User: The target is the Nudix hydrolase domain of RNA pyrophosphohydrolase from Polaromonas naphthalenivorans.
Target sequence: GFRPNVGIILLNQRSQVFWGKRIRTHSWQFPQGGIDRGENPEQAMFRELHEEVGLHPQHVQVLARTRDWLRYEVPDRFIRRDARGHYKGQKQIWFLLQLVGHDWDLNLRATNHPEFDAWRWNDYWVPLDVVVEFKRGVYEMALT
Starting binder: DDDDEEERLRRRFRDVFEIRIRRKDFDESDKVLLLALIDILIDILFGGGGFDPEEIMREIERILETSDDPNEVFRELLAILEELLRRQ

Backbone model:
């Protein structure tokens, strides 16, 4: 099967895109994470937004989301041995958010288990190196 | 009615763009991200903002036809997204 996840594309008021650096790595990613049992995708999105970026619902406006699941397969070498044969990859709902709060509302240490140790806004015409690191981070998340 | 025709058009464009993206020699993570952007663009385009969907859809099709670099496609789709959001 496919593990359900949400992803977040977070914009500021200058149409720049949020990227977080995974703790103790060189991998930059958009905020994303699994949907817990009993959550709908929007609930999971706001939980992940708080856990990873420290933002609350009043700090953002939800502009859009994907209508259907986007599925992708994870190469077998990245799947835990005890999950092979039952797990094929992830399925994701993506949300587009805009920050209506301030940069100082971001808090990577909102919980005891931070996912990111740095963050930045990028212009979306810039980031070839950032997109490469994003791809690496997606594979790393599939290992958890 | 007009809502039924709009939904058929949305689905047709989404299906066409999904086929084109999945045929690209891109990593699966790139395909998923690009499909997420396409889905979002279609929802905004048909969300009652008064946009001409055919003009924007032709621009998306041109980007997908002319580029084999997923970073370039990502950047071009984000540029369209910014333009649509600015007009809302």
């Amino acid at each position: 099967g496919f593990r359900p996840n949400v992803g977040i594309i977070l914009l500021n008021q200058r149409s720049q895109v949020f990227w977080g650096k995974r703790i103790r790595t060189h991998s930059w990613q958009f905020p994303q994470g699994g949907i817990d049992r009993g959550e709908n995708p929007e609930q999971a999105m706001f939980r992940e937004l708080h856990e990873e970026v420290g933002l609350h619902p009043q700090h953002v406006q939800v502009l859009a989301r994907t209508r259907d699941w986007l599925r992708y397969e994870v190469p077998d070498r990245f799947i835990r041995r005890d999950a092979r044969g039952h797990y094929k990859g992830q399925k994701q709902i993506w949300f587009l958010l805009q920050l209506v709060g301030h940069d100082w509302d971001l808090n990577l240490r909102a919980t005891n288990h931070p996912e990111f140790d740095a963050w930045r806004w990028n212009d979306y015409w810039v980031p070839l190196d950032v997109v490469v690191e994003f791809k690496r981070g997606v594979y790393e998340m599939a290992l958890t | 009615d007009d809502d039924d025709e709009e939904e058929r058009l949305r689905r047709r464009f989404r299906d066409v763009f999904e086929i084109r993206i999945r045929r690209k020699d891109f990593d699966e993570s790139d395909k998923v991200l690009l499909l997420a952007l396409i889905d979002i663009l279609i929802d905004i385009l048909f969300g009652g903002g008064g946009f001409d969907p055919e003009e924007i859809m032709r621009e998306i099709e041109r980007i997908l036809e002319t580029s084999d670099d997923p970073n370039e496609v990502f950047r071009e789709l984000l540029a369209i997204l910014e333009e649509l959001l600015r007009r809302q």
Structures and effects on binding alike are computed, the effects being judged from how a structure prediction model scores each interface; none is measured.
Take the starting binder as the first parent sequence. If Ala36→Val went into it, would the complex with the target be more or less stable?

Reply: Less stable, by a wide margin, in the prediction. Ala36 sits on the binder's helix 2 and rests against the target's Trp94, a strand residue. With Val there, the model no longer settles on a confident placement, so no new contact can be trusted. Val is bulkier than Ala, and there may be little spare room beside that Trp. The parent sequence stays as it was.

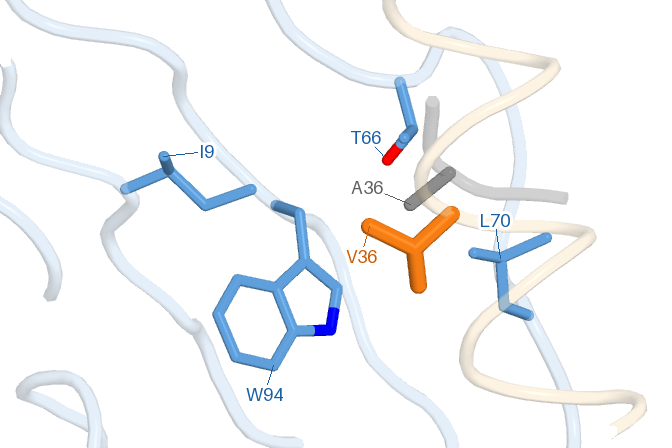
Ala36→Val in close-up, with the old side chain gray, the new one orange and target residues Ile9, Thr66, Leu70 and Trp94 blue. The close-ups each come from a single predicted structure, whose polar contacts are dashed; a bond that most other predictions lack is treated as absent in the text.

User: Rate Ile44→Glu, further along helix 2, as positive, negative, or null for affinity.

Reply: Negative, most likely, and strongly so. In the parent sequence, Ile44 makes only light contact with the target's Ala64 and Leu96. The Glu mutant has no reliable predicted pose. A plausible reason is that a negative charge sits poorly beside two nonpolar residues, though such light contacts don't fully account for so large a predicted loss. Ile44 stays.

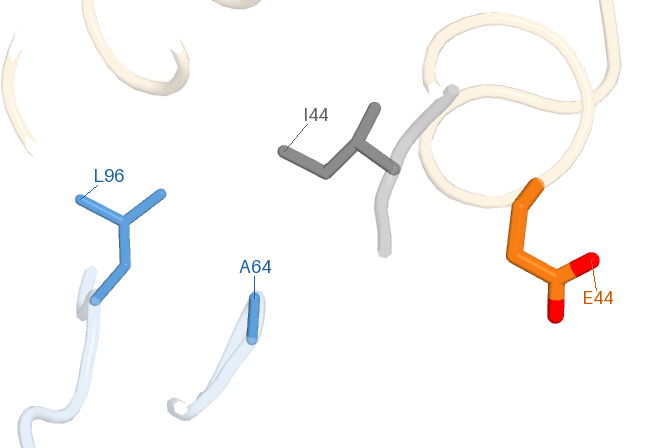
Ile44→Glu, laid onto the earlier design's pose, near target residues Ala64 and Leu96.

User: The next mutant combines Arg22→Tyr, Glu28→Arg, Glu82→Asp and Leu85→Ala. Would the set tighten or loosen the grip on the target?

Reply: Loosen it considerably, the model predicts. Arg22, on helix 1, lightly touches the target's Arg71, and Glu28, at the start of helix 2, lightly touches Tyr72 and Glu73. On helix 4, Glu82 contacts Ser15 and hydrogen-bonds with Tyr124, while Leu85 covers Leu63. None of the replacements has a dependable modelled contact. Cutting Leu85 back to Ala probably leaves less nonpolar surface for Leu63, but the four swaps can't be judged separately. All four are dropped.

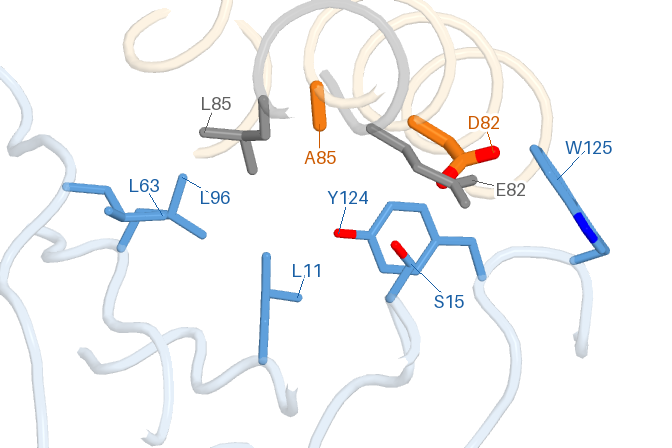
Glu82→Asp and Leu85→Ala, with target residues Leu11, Ser15, Leu63, Leu96, Tyr124 and Trp125.

User: Now Asp27→Lys, Glu28→Trp, Asp30→Glu and Leu81→Trp together. Does this set weaken binding?

Reply: Yes, it does, and severely by prediction. Asp27, in the loop before helix 2, forms a salt bridge with the target's Lys135, and Asp30 lies close to the same Lys. Glu28 brushes Tyr72 and Glu73, and Leu81 on helix 4 packs against Leu96. The mutant's interface can't be placed with confidence. Lys27 would likely set a positive charge facing Lys135 where there had been an attraction, although the two Trp swaps could matter as much. The parent sequence is unchanged.

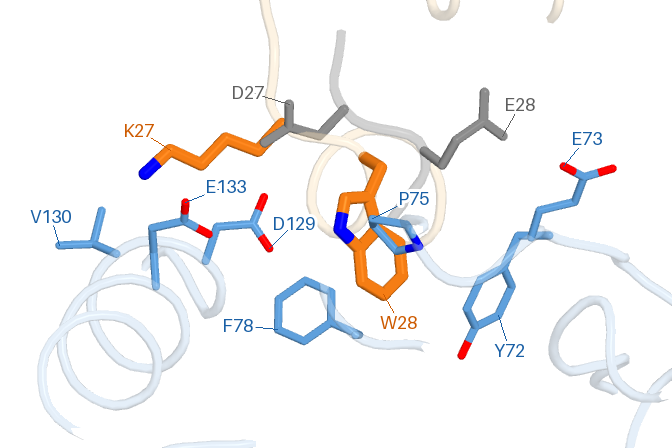
Glu28→Trp and Asp27→Lys, with target residues Tyr72, Glu73, Pro75, Phe78, Asp129, Val130 and Glu133.

User: Glu7→Asp, Val32→Phe, Leu33→Phe and Glu82→Leu go in as one set. Is it tolerated without loss of affinity?

Reply: No, affinity is expected to be lost, clearly though not drastically. Glu7, on helix 1, pairs with the target's Arg67. On helix 2, Val32 lies on Tyr72 and Leu33 sits between Phe30 and Phe134. Glu82 contacts Ser15 and Tyr124. After the swaps the model offers no trustworthy arrangement. Two large aromatic rings side by side on helix 2 may be too bulky for that surface, but nothing here isolates them. The parent sequence keeps its original residues.

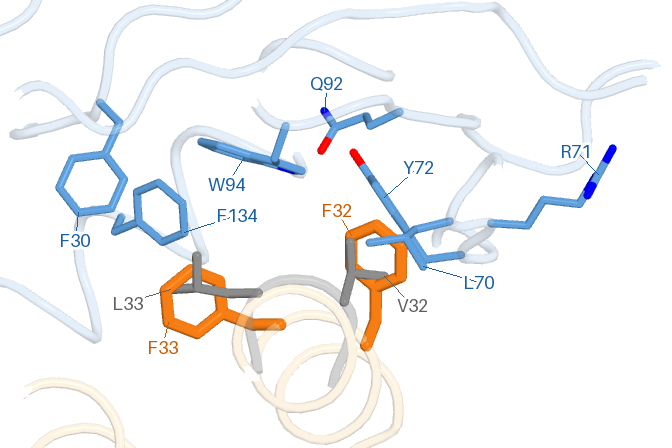
Val32→Phe and Leu33→Phe, with target residues Phe30, Leu70, Arg71, Tyr72, Gln92, Trp94 and Phe134.

User: Rate Leu33→Arg, Leu37→Asp, Asp43→Glu and Asn71→Gln, taken together, as a modification to the binder's binding.

Reply: Harmful, most likely, and heavily so. Leu33 covers the target's Phe30 and Phe134, and Leu37, one helical turn on, lightly meets Ile9. Asp43 forms a salt bridge with Arg67, and Asn71, on helix 4, rests on Leu128 and Val131. No contact in the mutant is predicted with confidence. The likeliest trouble is charge placed against nonpolar residues at 33 and 37; Glu43 and Gln71 are milder changes, but their share is unknown. None is carried forward.

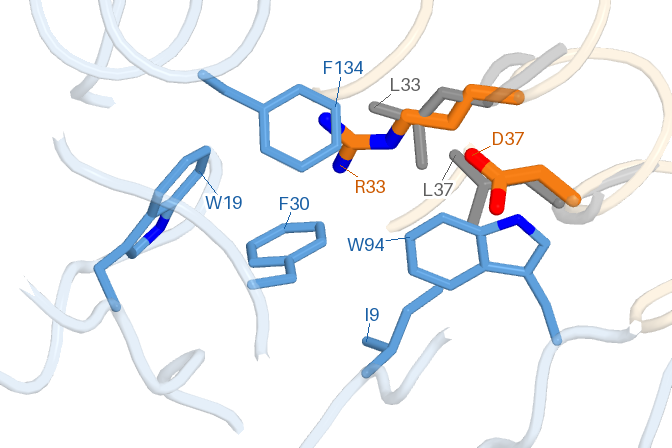
Leu33→Arg and Leu37→Asp, laid onto the earlier design's pose, with target residues Ile9, Trp19, Phe30, Trp94 and Phe134.

User: If Glu28→Asp, Ile40→Val, Leu78→Ile and Glu82→Pro all went into the binder, would the complex be more or less stable?

Reply: Much less stable, according to the prediction. Glu28 only grazes the target's Tyr72 and Glu73. Ile40, on helix 2, packs against Leu96, Leu78 against Tyr124, and Glu82 reaches Ser15 and Tyr124. The modelled pose of the mutant is too uncertain to read. Pro tends to disrupt a helix when placed within one, so Pro82 is a reasonable suspect, but the other three swaps came with it. The parent sequence stands.

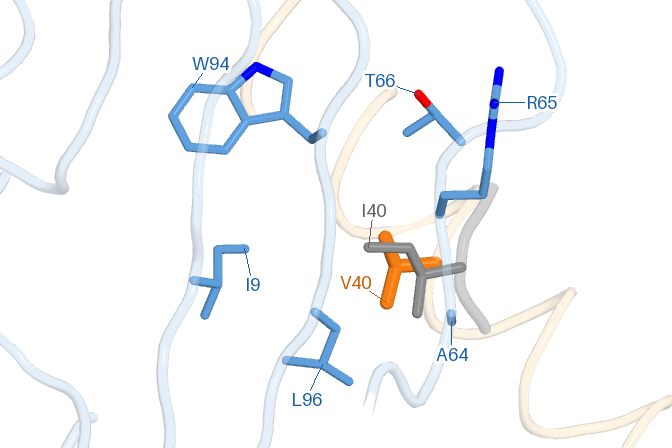
Ile40→Val, with target residues Ile9, Ala64, Arg65, Thr66, Trp94 and Leu96.

User: Rate the set Glu7→Asp, Asp27→Ser, Ser29→Glu and Val32→Phe as positive, negative, or null for affinity.

Reply: Negative, most likely, by a plain margin. In the parent sequence Glu7 pairs with the target's Arg67 and Asp27 with Lys135, while Ser29 contacts Val138 and Val32 contacts Tyr72. The mutant's contacts can't be resolved with confidence. Ser27 has no charge to offer Lys135, which may cost some attraction. Asp7 and Phe32 also appeared together in an earlier losing set, so they remain under suspicion without being proven at fault. The set is discarded.

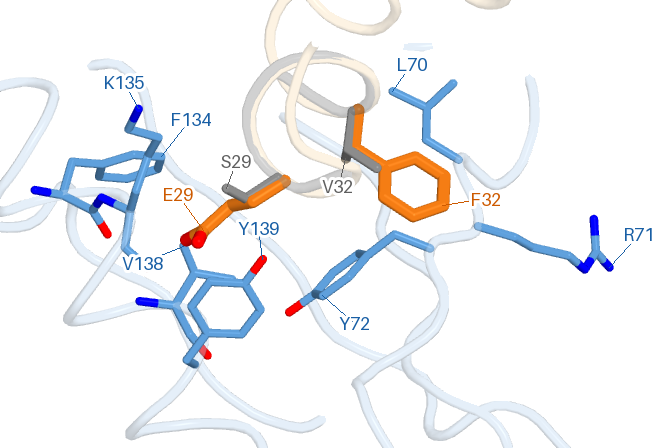
Val32→Phe and Ser29→Glu, laid onto the earlier design's pose, with target residues Leu70, Arg71, Tyr72, Phe134, Lys135, Val138 and Tyr139.

User: Would Leu9→Glu, Ala36→Val, Asp43→Ala and Glu82→Leu together tighten or loosen the grip on the target?

Reply: Loosen it, the prediction says, by a plain amount. Leu9, on helix 1, has no steady contact with the target. Ala36 touches Trp94, Asp43 pairs with Arg67, and Glu82 meets Ser15 and Tyr124. Once again no confident pose emerges. Val36 is the natural suspect, since that swap alone is predicted to be very damaging, but the set doesn't show how the loss is divided. The parent sequence remains in place.

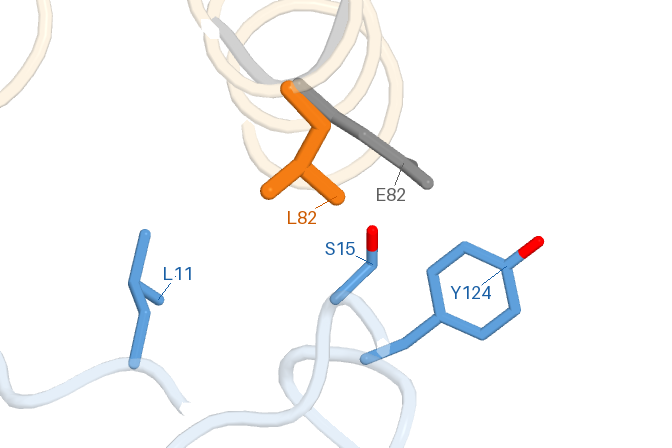
Glu82→Leu, with target residues Leu11, Ser15 and Tyr124.

User: Does the combination of Asp39→Glu, Asp43→His, Leu81→Val and Leu85→Glu weaken binding?

Reply: Yes, it does, by a large predicted margin. Asp39, on helix 2, contacts the target's Thr66, and its side chain hydrogen-bonds to the backbone of Arg67. Asp43 pairs with the Arg67 side chain. On helix 4, Leu81 lies on Leu96 and Leu85 on Leu63. The model can't place the altered interface reliably. Glu85 would probably bring an unwelcome charge to nonpolar Leu63, though any of the four could contribute. All are left out.

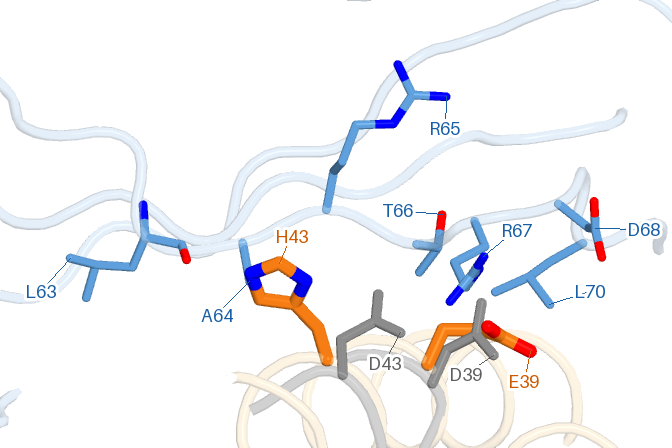
Asp43→His and Asp39→Glu, laid onto the earlier design's pose, with target residues Leu63, Ala64, Arg65, Thr66, Arg67, Asp68 and Leu70.

User: Is the set Glu28→Met, Leu35→Phe, Ala36→Asp and Arg75→Val tolerated without loss of affinity?

Reply: No, much affinity is lost in the prediction. Glu28 lightly touches the target's Tyr72 and Glu73, Leu35 lightly touches Leu70, Ala36 rests on Trp94, and Arg75, on helix 4, lies along Trp125. What replaces these contacts is unclear, because the pose isn't confident. Asp36 would likely put a charge where a small nonpolar side chain meets Trp94, but the blame can't be assigned within the set. The parent sequence is kept.

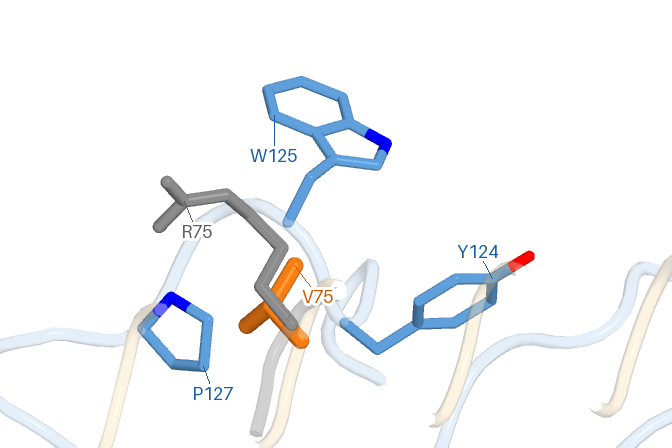
Arg75→Val, laid onto the earlier design's pose, with target residues Tyr124, Trp125 and Pro127.

User: Rate Leu78→Val, a single swap on helix 4, as a modification to the binder's binding.

Reply: Harmful, most likely, to a plain degree. Leu78 packs against the target's Tyr124 in the parent sequence, and with Val the model gives no dependable contact. Both side chains are nonpolar, so the likely difference is size: Val is shorter and may cover less of the Tyr. Leu78 stays.

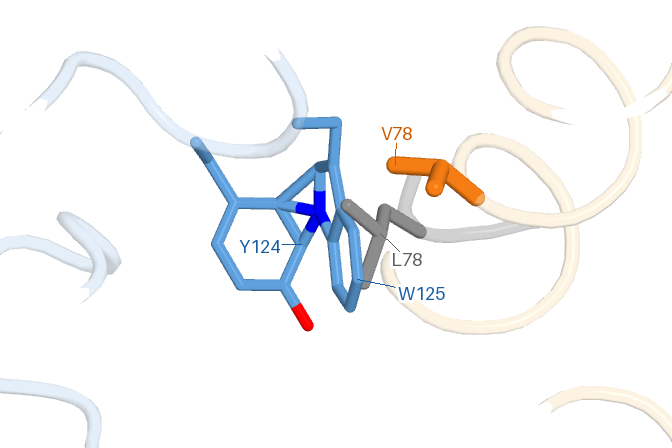
Leu78→Val, with target residues Tyr124 and Trp125.

User: If Asp30→Tyr went into the binder, would the complex be more or less stable?

Reply: About equally stable, by prediction. Asp30, near the start of helix 2, barely reaches the target's Lys135. Tyr30 instead packs against Trp125, and the whole pose shifts. In the process, Leu78 and Glu82 both lose their contacts with Tyr124. The new aromatic contact may simply offset those losses. With no predicted gain, the swap isn't adopted.

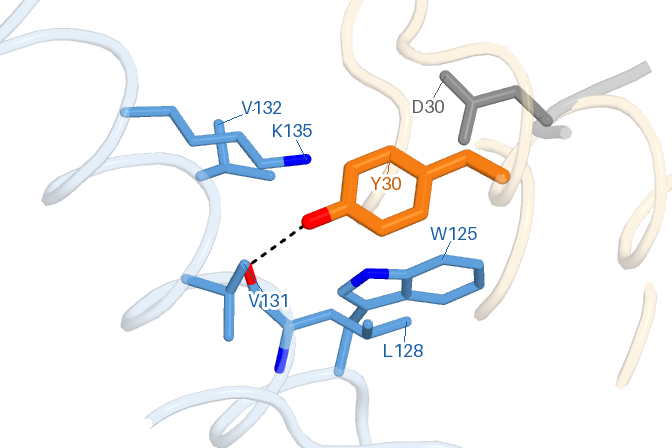
Asp30→Tyr, with target residues Trp125, Leu128, Val131, Val132 and Lys135.

User: Rate Arg14→Phe, Phe17→Leu, Glu28→Pro and Glu82→Leu, as a set, as positive, negative, or null for affinity.

Reply: Positive, most likely, and by a large margin. Arg14 and Phe17, both on helix 1, have no steady target contact beforehand. Phe14 now packs against the target's Leu70, while Leu17 still touches nothing steadily. Pro28 rests on Tyr72 and Pro75, where Glu28 had only grazed Tyr72 and Glu73. Leu82 gives up Glu82's contacts with Ser15 and Tyr124 and packs on Leu11; Leu85 loses Leu63. The gain probably comes from added nonpolar contact, but the set doesn't show which swap matters most. All four are carried forward in a new parent sequence.

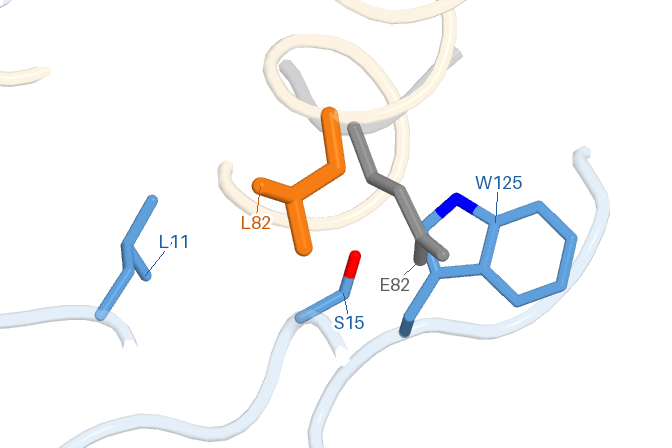
Glu82→Leu, with the old binder laid onto the new pose, beside target residues Leu11, Ser15 and Trp125.

User: On that new parent sequence, would Leu35→Ala tighten or loosen the grip on the target?

Reply: Loosen it, plainly, in the prediction. Leu35, on helix 2, packs against the target's Leu70. Ala35 still touches Leu70, but it is much smaller and presumably covers less of it. Elsewhere, Arg22 loses its hydrogen bond to the backbone of Arg71. Leu35 is retained.

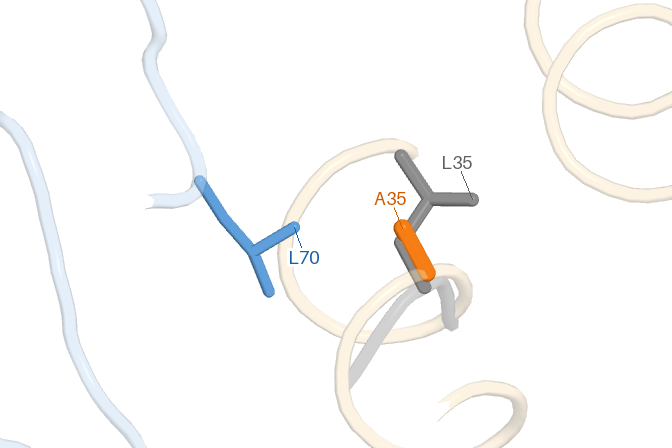
Leu35→Ala, with the old binder laid onto the new pose, beside target residue Leu70.

User: Does Leu37→Phe weaken binding?

Reply: Yes, it does, and by a large predicted margin. Leu37 packs on the target's Ile9; Phe37 keeps that contact and adds Phe30. The pose shifts, bringing Phe74 onto Trp19 and Leu78 onto Val17, while Ile40 loses Ala64. On contacts alone this looks like a gain, so they don't explain the result. The larger ring may force the helix out of a better position. Leu37 stays.

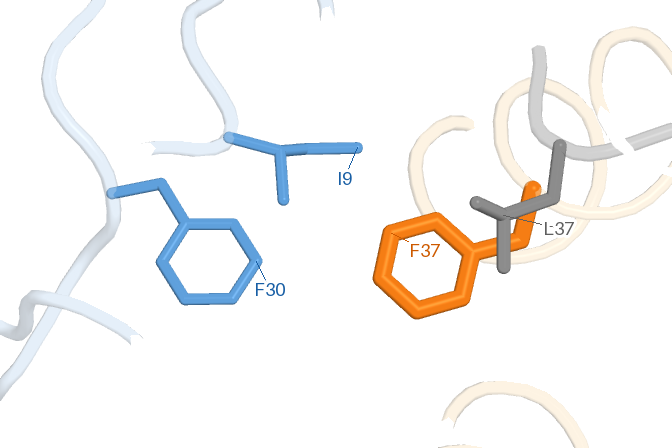
Leu37→Phe, with target residues Ile9 and Phe30.

User: Is Arg75→Ile tolerated without loss of affinity?

Reply: No, some affinity is predicted to be lost, a plain drop. Arg75, on helix 4, packs against the target's Tyr124. Ile75 still does, but the pose shifts. Ile lacks the length, charge and hydrogen-bonding ability of Arg, and one or more of these may be what this spot needs. Arg75 is kept.

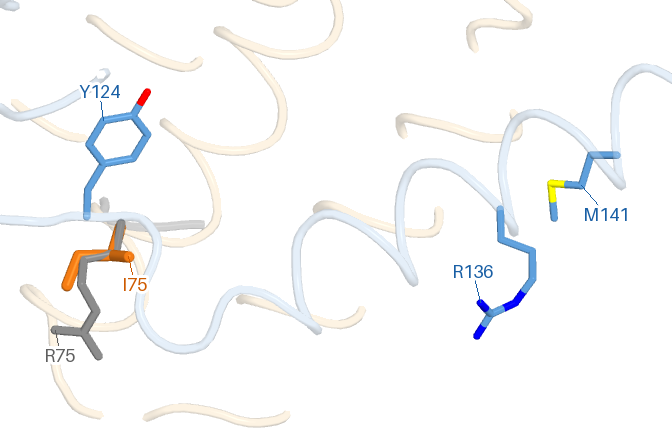
Arg75→Ile, with target residues Tyr124, Arg136 and Met141.

User: Rate Ile40→Met, on helix 2, as a modification to the binder's binding.

Reply: Beneficial, most likely, by a plain margin. Ile40 packs on the target's Ala64, Arg65 and Thr66. Met40 keeps all three and also reaches Trp94, Phe95 and Leu96. Met is longer and more flexible than Ile yet still nonpolar, which probably lets it cover more of this strand surface. The swap joins the parent sequence.

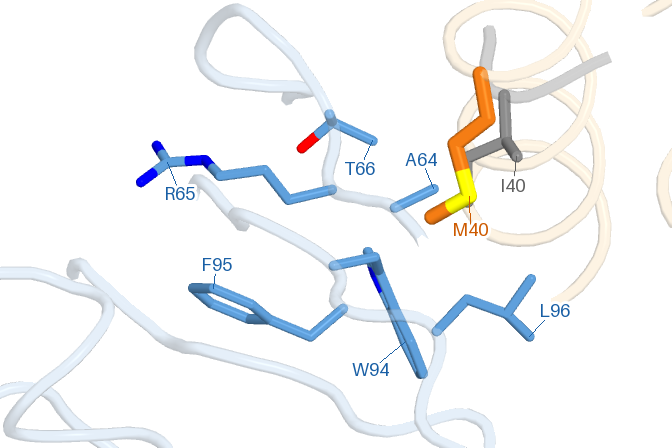
Ile40→Met, with target residues Ala64, Arg65, Thr66, Trp94, Phe95 and Leu96.

User: Which sequence is best overall, and what does this target want from a binder?

Reply: The best is the parent sequence with Met40 added, predicted to bind far better than the starting binder. It differs from the start by Phe14, Leu17, Pro28, Met40 and Leu82.
Best design: DDDDEEERLRRRFFDVLEIRIRRKDFDPSDKVLLLALIDMLIDILFGGGGFDPEEIMREIERILETSDDPNEVFRELLAILLELLRRQ

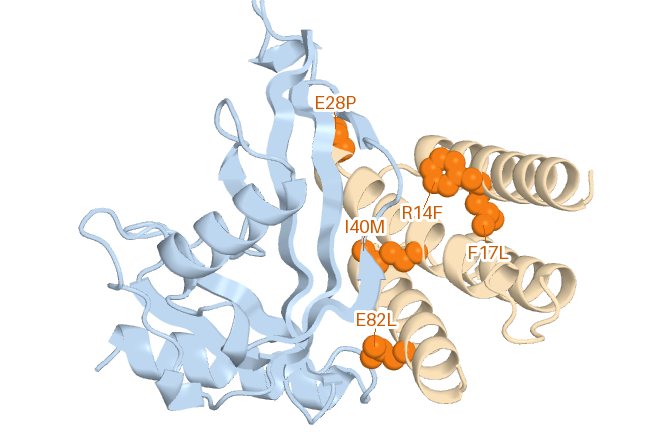
The whole complex, with the target pale blue, the binder pale orange and the side chains that differ from the start shown as orange spheres.

The predictions favor a largely nonpolar face on helix 2, bordered by a few polar anchors. Leu33 covers the target's Ile9, Phe30 and Trp94; Leu35 covers Leu70; Met40 spans Ala64 to Thr66 and Trp94 to Leu96. Position 40 favors a long, flexible nonpolar side chain. Position 36 wants to stay small beside Trp94: Val alone is predicted to be very costly, and Asp fails within a set. Leu37 also looks best left alone, since Phe is harmful by itself and Asp fails in company.

On helix 4, Phe74, Leu81 and Leu85 supply further nonpolar contact, and Leu78 is favored over the shorter Val. Arg75 contacts Tyr124 and Trp125 and hydrogen-bonds to the backbone of Tyr124; Ile is a poor substitute. Phe14, Pro28 and Leu82 add contacts with Leu70, Tyr72 and Leu11, but their gain was predicted jointly with Leu17. Leu82 had also appeared in losing sets, so its value may depend on its partners.

Around the target's Arg67, acids suit the charge: Glu7 forms a salt bridge, Asp39 hydrogen-bonds to the backbone, and Asp43 packs close by. Swaps at these three positions appear only in losing sets, which supports keeping them without proving each essential.

What to avoid, as far as the predictions go, is charge facing the nonpolar patch, most clearly Glu at 44, and extra bulk where helix 2 sits close, as at 36 and 37. Contact counts alone can mislead: Phe37 gains several and is still predicted to bind much worse.